The target is the bacterial small ribosomal subunit protein uS8.

Target sequence: MDPVADMLVTIKNGYMAKKAQVIIPYSKFKFEIAKILEKEQFIGKVTKKDSRLPAGKAKIEVELLYDKQKPKISEIKRVSKLGLRVYTKGKNIKGIKGGKGIIIISTPKGVMTGSQAKAKNLGGEVICQVW

Starting minibinder sequence: SPERLRRIRREFREFKRDYPEIPREVIRAFRRFIREVRRARSEAEEDRAALRMGKILEALHQKTGNWAYIELILIAAN

The two are predicted to dock like this:
Amino acid sequence: MDPVADMLVTIKNGYMAKKAQVIIPYSKFKFEIAKILEKEQFIGKVTKKDSRLPAGKAKIEVELLYDKQKPKISEIKRVSKLGLRVYTKGKNIKGIKGGKGIIIISTPKGVMTGSQAKAKNLGGEVICQVW
Amino acid sequence: SPERLRRIRREFREFKRDYPEIPREVIRAFRRFIREVRRARSEAEEDRAALRMGKILEALHQKTGNWAYIELILIAAN
Repeated sequence: MDPVADMLVTIKNGYMAKKAQVIIPYSKFKFEIAKILEKEQFIGKVTKKDSRLPAGKAKIEVELLYDKQKPKISEIKRVSKLGLRVYTKGKNIKGIKGGKGIIIISTPKGVMTGSQAKAKNLGGEVICQVW
Repeated sequence: SPERLRRIRREFREFKRDYPEIPREVIRAFRRFIREVRRARSEAEEDRAALRMGKILEALHQKTGNWAYIELILIAAN
């Protein structure tokens, strides 16, 4: 029901299984989130793969990154697990205690990090925290 | 779930250390939520308790703008 949640669980499970990559059903929203994770170096190369079949569905190939065999993602926390949608104003956004990791937020100008949204004074829906 | 309860307790303890200014009534409400998780007999009961706590925290965030309440939502949800 929550396609973003399914993607994040697939990535987390892939890391737990020490996989080199995971495959995720494509959507634009999922791809935008994955590209943020790629840019922030929580995952490796993110590639959209179109189906060779006319009725086939596109996929997102996600390379998983390890630093001396340690996964680049330690934890993923999702607001949507409650079935609650949480909105915030850009000025209210702060980083997670400890200074590491990111918040991903869906704004009218697109999906971005909490830091980017704050800098642009854009509010939006808080999607997840990753560190 | 024993694992979920242990994680929530640990993260809440760390949260209180980092945000000592949080009103006492919020601390008491979150402790009540923790007791509900401890008494829960299923994941569904845990999730319902977390949703109730999450709605309170979301309202507090909207009223105050305080990001600490988003962090508590993340603790309760996960």

Nothing here is measured in a laboratory: all structures and effects are computed predictions.

Round 1. In the starting binder, Arg7 on helix 1 has no stable target partner, and Glu58 on helix 3 rests against target Val86. What do p.Arg7Lys and p.Glu58Ala do together?

Prediction: The modelled interaction gets stronger, and this design becomes the template, the base for further mutations. Binder Lys7 forms a salt bridge with target Glu75, while Ala58 only grazes Val86. The new charge pair may help, as may removing a carboxylate from a nonpolar surface, but their effects cannot be separated.

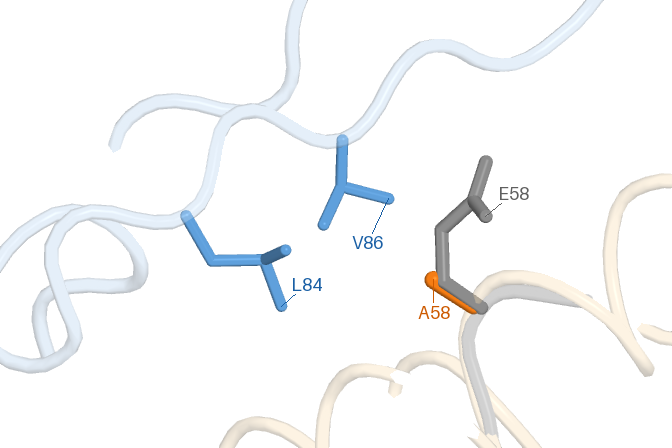
Binder p.Glu58Ala near target Leu84 and Val86, with the old side chain gray, the new one orange and target residues blue. These views use one predicted model apiece and draw its polar contacts as dashes; the text follows the consensus of the predictions, so the two can differ.

Round 2. Binder Ala77, on helix 4, lies against target Leu82. How does p.Ala77Asn fare?

Prediction: The modelled interface improves, and the mutation joins the template. Asn77 hydrogen-bonds to target Lys81 and the backbone of target Arg78, a backbone contact that binder Asn78 trades for a bond to target Lys77. The amide probably satisfies polar groups that a methyl cannot.

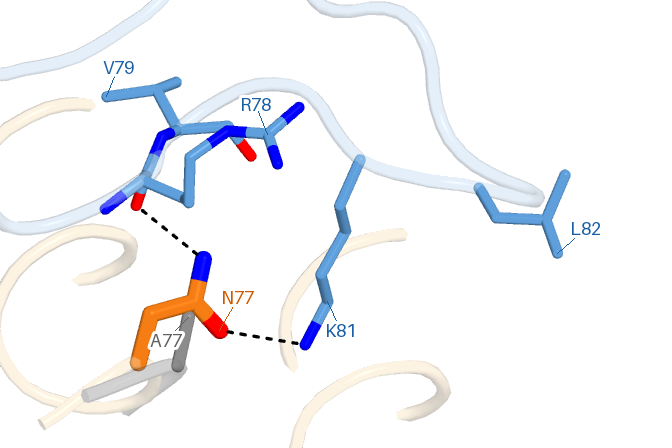
Binder p.Ala77Asn beside target Arg78, Val79, Lys81 and Leu82.

Round 3. Binder Glu11, on helix 1, makes a salt bridge with target Lys77. What follows from p.Glu11Pro?

Prediction: This is a poorer predicted binder, so the template stands. Pro11 has no lasting target contact, and binder Lys7 also loses its bridge to target Glu75. Proline removes the charge and may distort the helix as well.

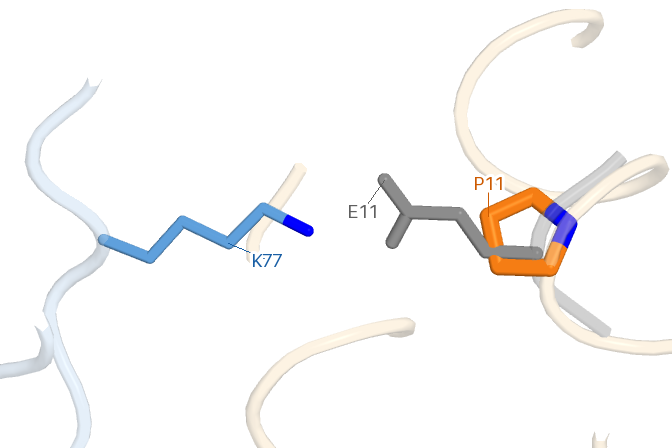
Binder p.Glu11Pro with target Lys77.

Round 4. Binder Trp67, on helix 4, nestles among target Thr88, Ile93, Lys94, Ile103 and Val126 and hydrogen-bonds to the Gly95 backbone. What does p.Trp67His do?

Prediction: The modelled interface deteriorates sharply, and Trp67 stays. The variant cannot be placed reliably on the target. Histidine is probably too small and polar to replace the indole in this largely hydrophobic site.

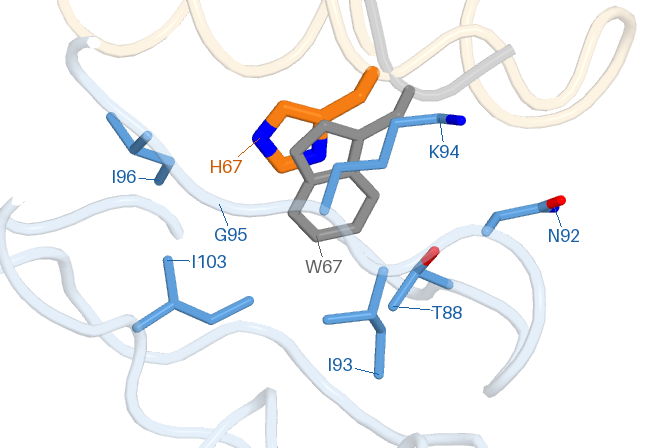
Binder p.Trp67His among target Thr88, Ile93, Lys94, Gly95 and Ile103.

Round 5. Binder Lys7 pairs with target Glu75, and binder Ala58 just brushes target Leu84 and Val86. What comes of p.Lys7His with p.Ala58Phe?

Prediction: The pair is expected to hurt badly and is dropped. His7 loses the salt bridge, while Phe58 presses against target Leu84, Val86 and Tyr87. Binder Ile73 parts from target Val79, so the bulky ring may gain its contacts at the expense of helix 4, though either mutation could be responsible.

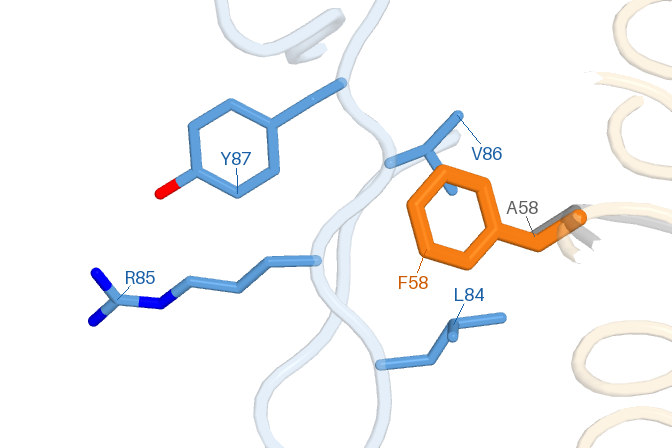
Binder p.Ala58Phe beside target Leu84, Val86 and Tyr87.

Round 6. Binder Glu11 pairs with target Lys77, while Leu74, on helix 4, sits against target Lys77, Val79 and Gln129. What happens with p.Glu11Asp and p.Leu74His?

Prediction: The modelled interaction gets much weaker, and neither is kept. No dependable binding arrangement emerges. Aspartate may be too short for the salt bridge, or histidine too polar to lie against target Val79.

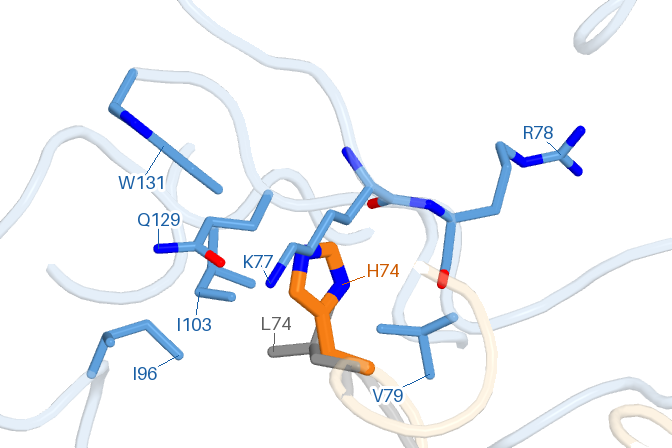
Binder p.Leu74His, overlaid on the template's pose, near target Lys77, Val79 and Gln129.

Round 7. Binder Asn77 hydrogen-bonds to target Lys81 and the Arg78 backbone, and binder Glu11 bridges to target Lys77. How do p.Glu11Asn and p.Asn77Asp compare with the template?

Prediction: The result is a far poorer predicted binder and is set aside. Its placement is uncertain, so contacts offer no explanation. Plausible causes are the lost charge at position 11 and the lost side-chain hydrogen-bond donor at 77.

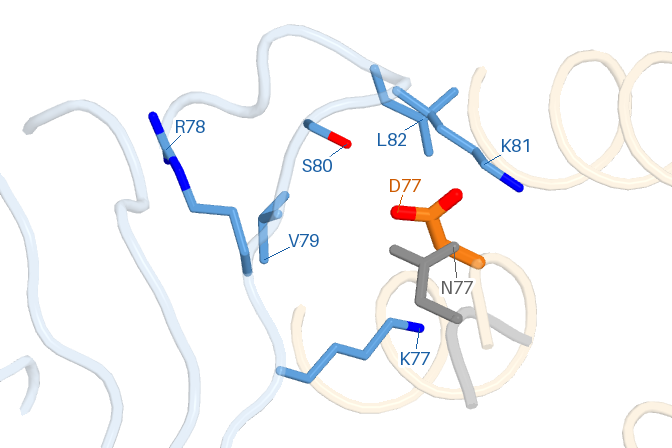
Binder p.Asn77Asp near target Lys77, Arg78 and Lys81.

Round 8. Binder Leu74 touches target Lys77, Val79 and Gln129. What is the effect of p.Leu74Val?

Prediction: The modelled interaction is about unchanged, and the template keeps leucine. Of those partners, the shorter Val74 reaches only Lys77, and binder Lys7 loses its salt bridge. New contacts may compensate, including a salt bridge from binder Asp18 to target Lys97 and a hydrogen bond from binder Glu71 to target Gln129.

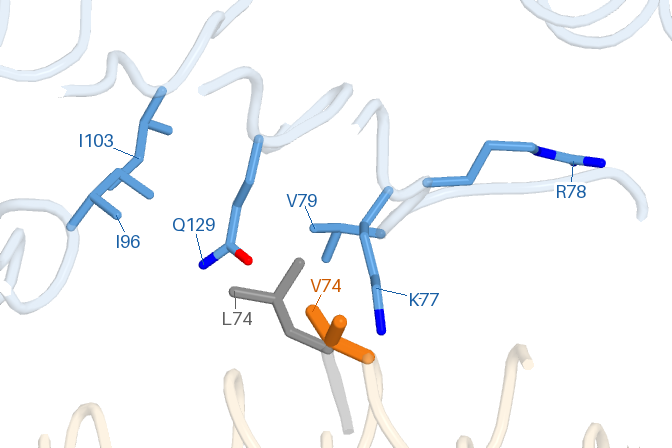
Binder p.Leu74Val facing target Lys77, Val79 and Gln129.

Round 9. Tyr19, in a binder loop, leans on target Lys97, while binder Asn77 bonds to target Arg78 and Lys81. What do p.Tyr19Leu and p.Asn77His bring?

Prediction: The modelled interface deteriorates greatly, leaving the template as it is. Leu19 and its neighbour Asp18 both let go of target Lys97. His77 rests against target Lys81 and bonds to the Val79 backbone instead. The ring may fit this edge less well than an amide, but its effect is not isolated.

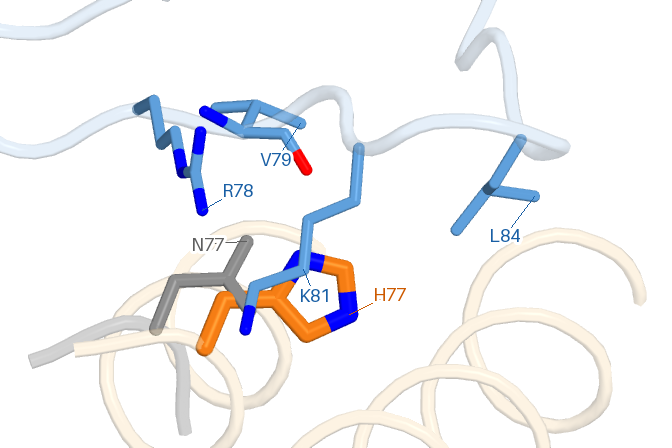
Binder p.Asn77His beside target Arg78, Val79 and Lys81.

Round 10. Binder Ile73, on helix 4, covers target Val79 and Val86, and binder Lys7 pairs with target Glu75. Where do p.Lys7Gln and p.Ile73Ala lead?

Prediction: They give a much poorer predicted binder and are discarded. Neither new residue holds a target contact, and binder Asn77 loses its bond to target Lys81. Alanine probably leaves the two valines poorly covered, while neutral glutamine cannot make a salt bridge.

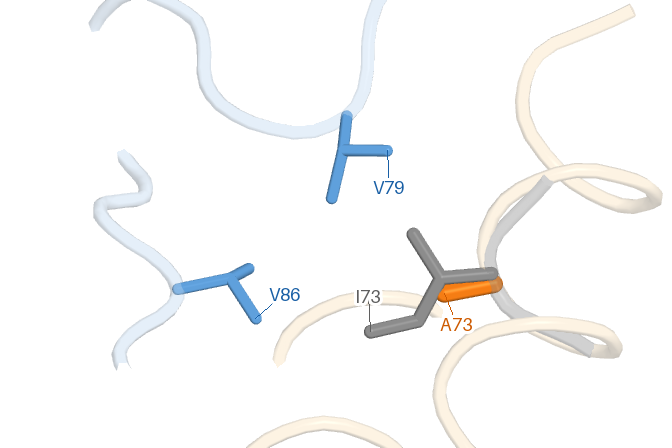
Binder p.Ile73Ala with target Val79 and Val86.

Round 11. Binder His61, on helix 3, both lies against target Thr88 and hydrogen-bonds to it. What does p.His61Ile change?

Prediction: This mutation is expected to hurt severely, so His61 remains. The model finds no convincing placement for the variant. Isoleucine's side chain cannot hydrogen-bond, and its branched shape may be a poor substitute for a flat ring.

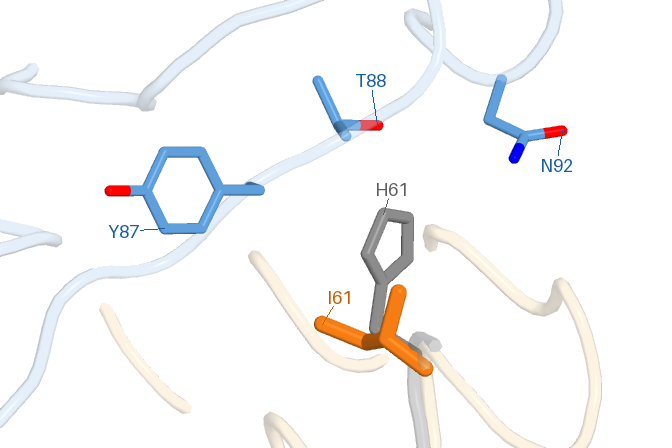
Binder p.His61Ile, overlaid on the template's pose, near target Tyr87, Thr88 and Asn92.

Round 12. Binder Gly54, on helix 3, scarcely reaches target Leu84, and binder Leu74 meets target Lys77, Val79 and Gln129. How do p.Gly54Met and p.Leu74Ile fare?

Prediction: The modelled interaction gets weaker, and the template is retained. Met54 settles against target Lys81 and Leu84, but Ile74 no longer reaches target Gln129. Binder Trp67 and Ile73 lose target Val126 and Val79, respectively. Added bulk on helix 3 or altered branching at 74 may loosen the fit of helix 4.

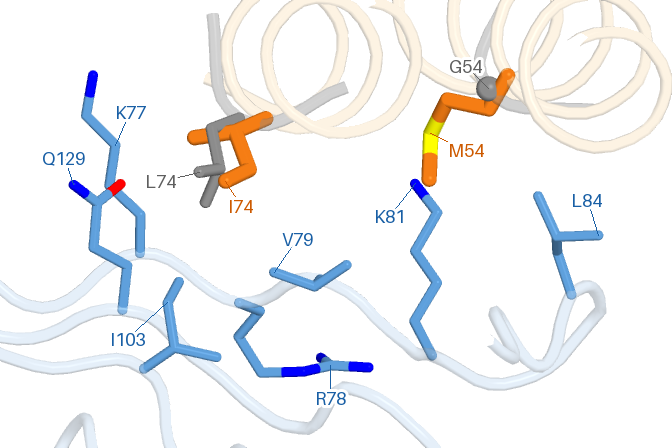
Binder p.Gly54Met and p.Leu74Ile with target Lys77, Val79, Lys81, Leu84 and Gln129.

Round 13. Binder Tyr19 contacts target Lys97, and binder Asn77 bonds to target Arg78 and Lys81. What results from p.Tyr19Met with p.Asn77Asp?

Prediction: The modelled interface deteriorates markedly, and both are rejected. The binder shifts, Met19 has no regular partner, and Asp77 bonds to the backbone of target Ser80 instead. As in round 7, aspartate may fail to replace the amide's hydrogen bonds, although a second mutation clouds both cases.

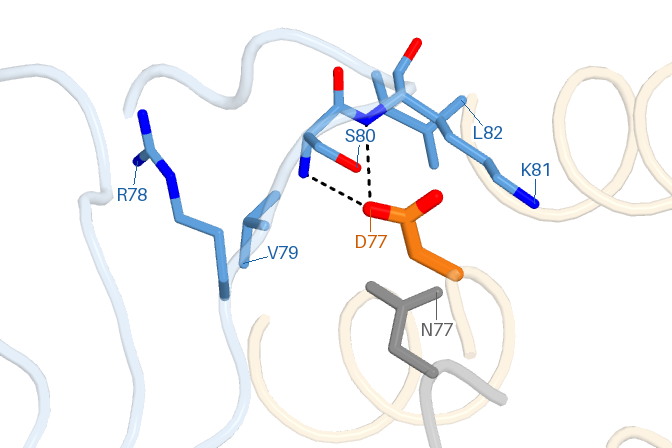
Binder p.Asn77Asp beside target Arg78, Ser80 and Lys81.

Round 14. Binder Leu74 still lies across target Lys77, Val79 and Gln129. What about p.Leu74Met?

Prediction: The variant is a better predicted binder and becomes the template. Met74 keeps the same partners, while binder Asp18 and Tyr19 release target Lys97 and binder Lys7 nears the like charges of target Lys12 and Lys77. These contacts do not explain the gain. Perhaps flexible, unbranched methionine follows the surface more closely than leucine, valine or isoleucine.

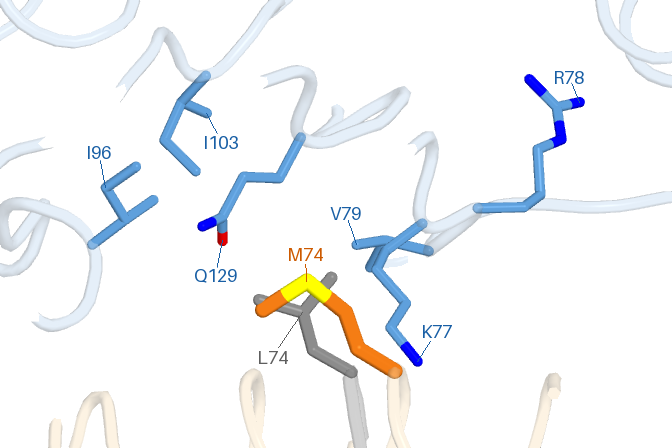
Binder p.Leu74Met facing target Lys77, Val79 and Gln129.

Round 15. In the new template, binder His61 retains its close fit and hydrogen bond to target Thr88. What does p.His61Lys do?

Prediction: The modelled interaction gets far weaker, and histidine is kept. Lys61 still bonds to Thr88 but no longer rests against it, and binder Gln62 loses its bond to the backbone of target Tyr87. Together with round 11, this suggests that the site favors both the ring's shape and its polarity.

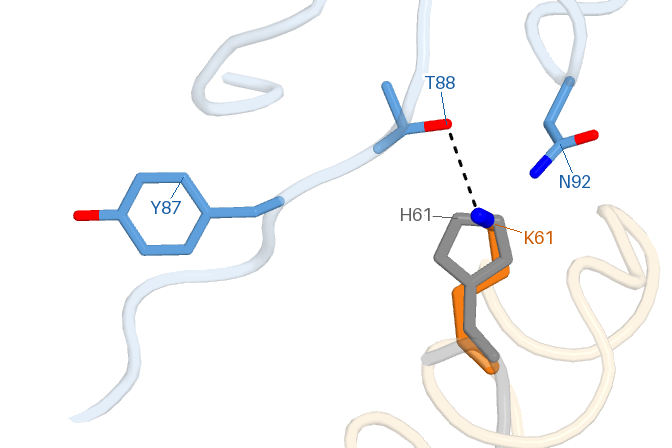
Binder p.His61Lys near target Tyr87, Thr88 and Asn92.

Round 16. Binder Glu11 pairs with target Lys77, and binder Asn77 now bonds to target Lys81 and the backbones of Arg78 and Val79. What follows from p.Glu11Phe and p.Asn77Thr?

Prediction: Together they are expected to hurt greatly, and neither is adopted. Phe11 lies against target Lys77 without pairing with its charge, and binder Thr77 only skims target Val79 and Lys81. Binder Ile70 and Ile73 also leave Val79. Lost polar bonds and looser packing probably both contribute.

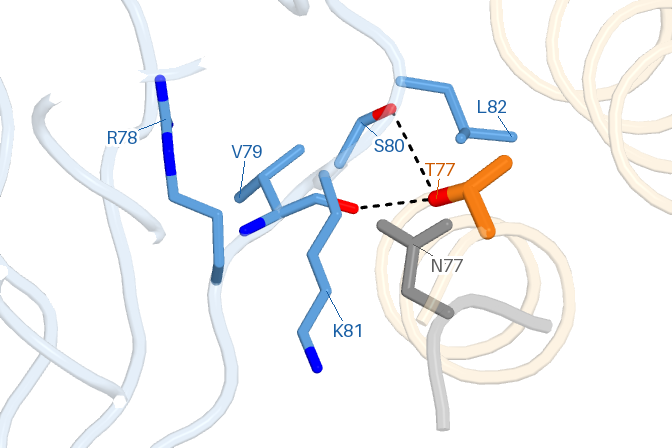
Binder p.Asn77Thr beside target Arg78, Val79 and Lys81.

Round 17. Binder Leu51, on helix 3, touches target Gly83 and Leu84, and binder Glu11 bridges to target Lys77. How do p.Glu11Thr and p.Leu51Met turn out?

Prediction: The modelled interface deteriorates, so the template holds. Met51 keeps leucine's partners and adds target Lys81, while Thr11 loses the salt bridge. The extra packing may not repay the lost charge pair, though neither mutation is tested alone.

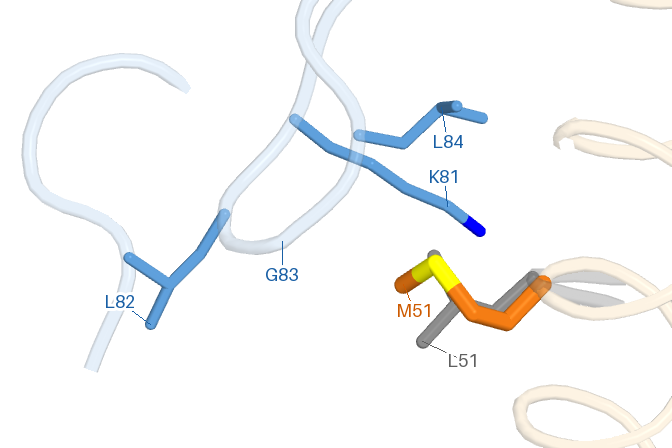
Binder p.Leu51Met near target Lys81, Gly83 and Leu84.

The best design overall comes from round 14 and carries p.Arg7Lys, p.Glu58Ala, p.Leu74Met and p.Ala77Asn. It is a far better predicted binder than the start, with a confidently modelled interface.

Final sequence: SPERLRKIRREFREFKRDYPEIPREVIRAFRRFIREVRRARSEAEEDRAALRMGKILAALHQKTGNWAYIELIMIANN

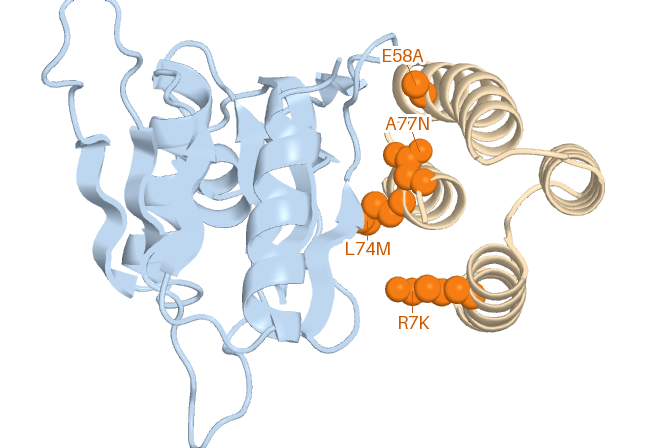
The final complex, with the target pale blue, the binder pale orange and side chains that differ from the start as orange spheres.

For this target, the predictions favor a hydrophobic face on binder helix 4. A large aromatic, Trp67, meets target Ile93, Ile103 and Val126, while binder Ile70, Ile73 and a flexible Met74 cover target Val79. Around this face they favor well-matched polar groups: the ring of binder His61 at target Thr88, the amide of binder Asn77 at the target's Arg78 and Val79 backbone and Lys81, and an acidic binder Glu11 opposite target Lys77. Binder Lys7 and a small Ala58 are favored as a pair, whereas contacts with target Lys97 appear dispensable.

The predictions disfavor histidine at binder position 67, isoleucine or lysine at 61, and proline at 11. Less directly, paired mutations argue against shrinking Ile73, replacing Asn77, neutralizing Glu11 or adding bulk at 54 and 58. New contacts are not expected to help simply by being there, especially when helix 4 loses part of its fit.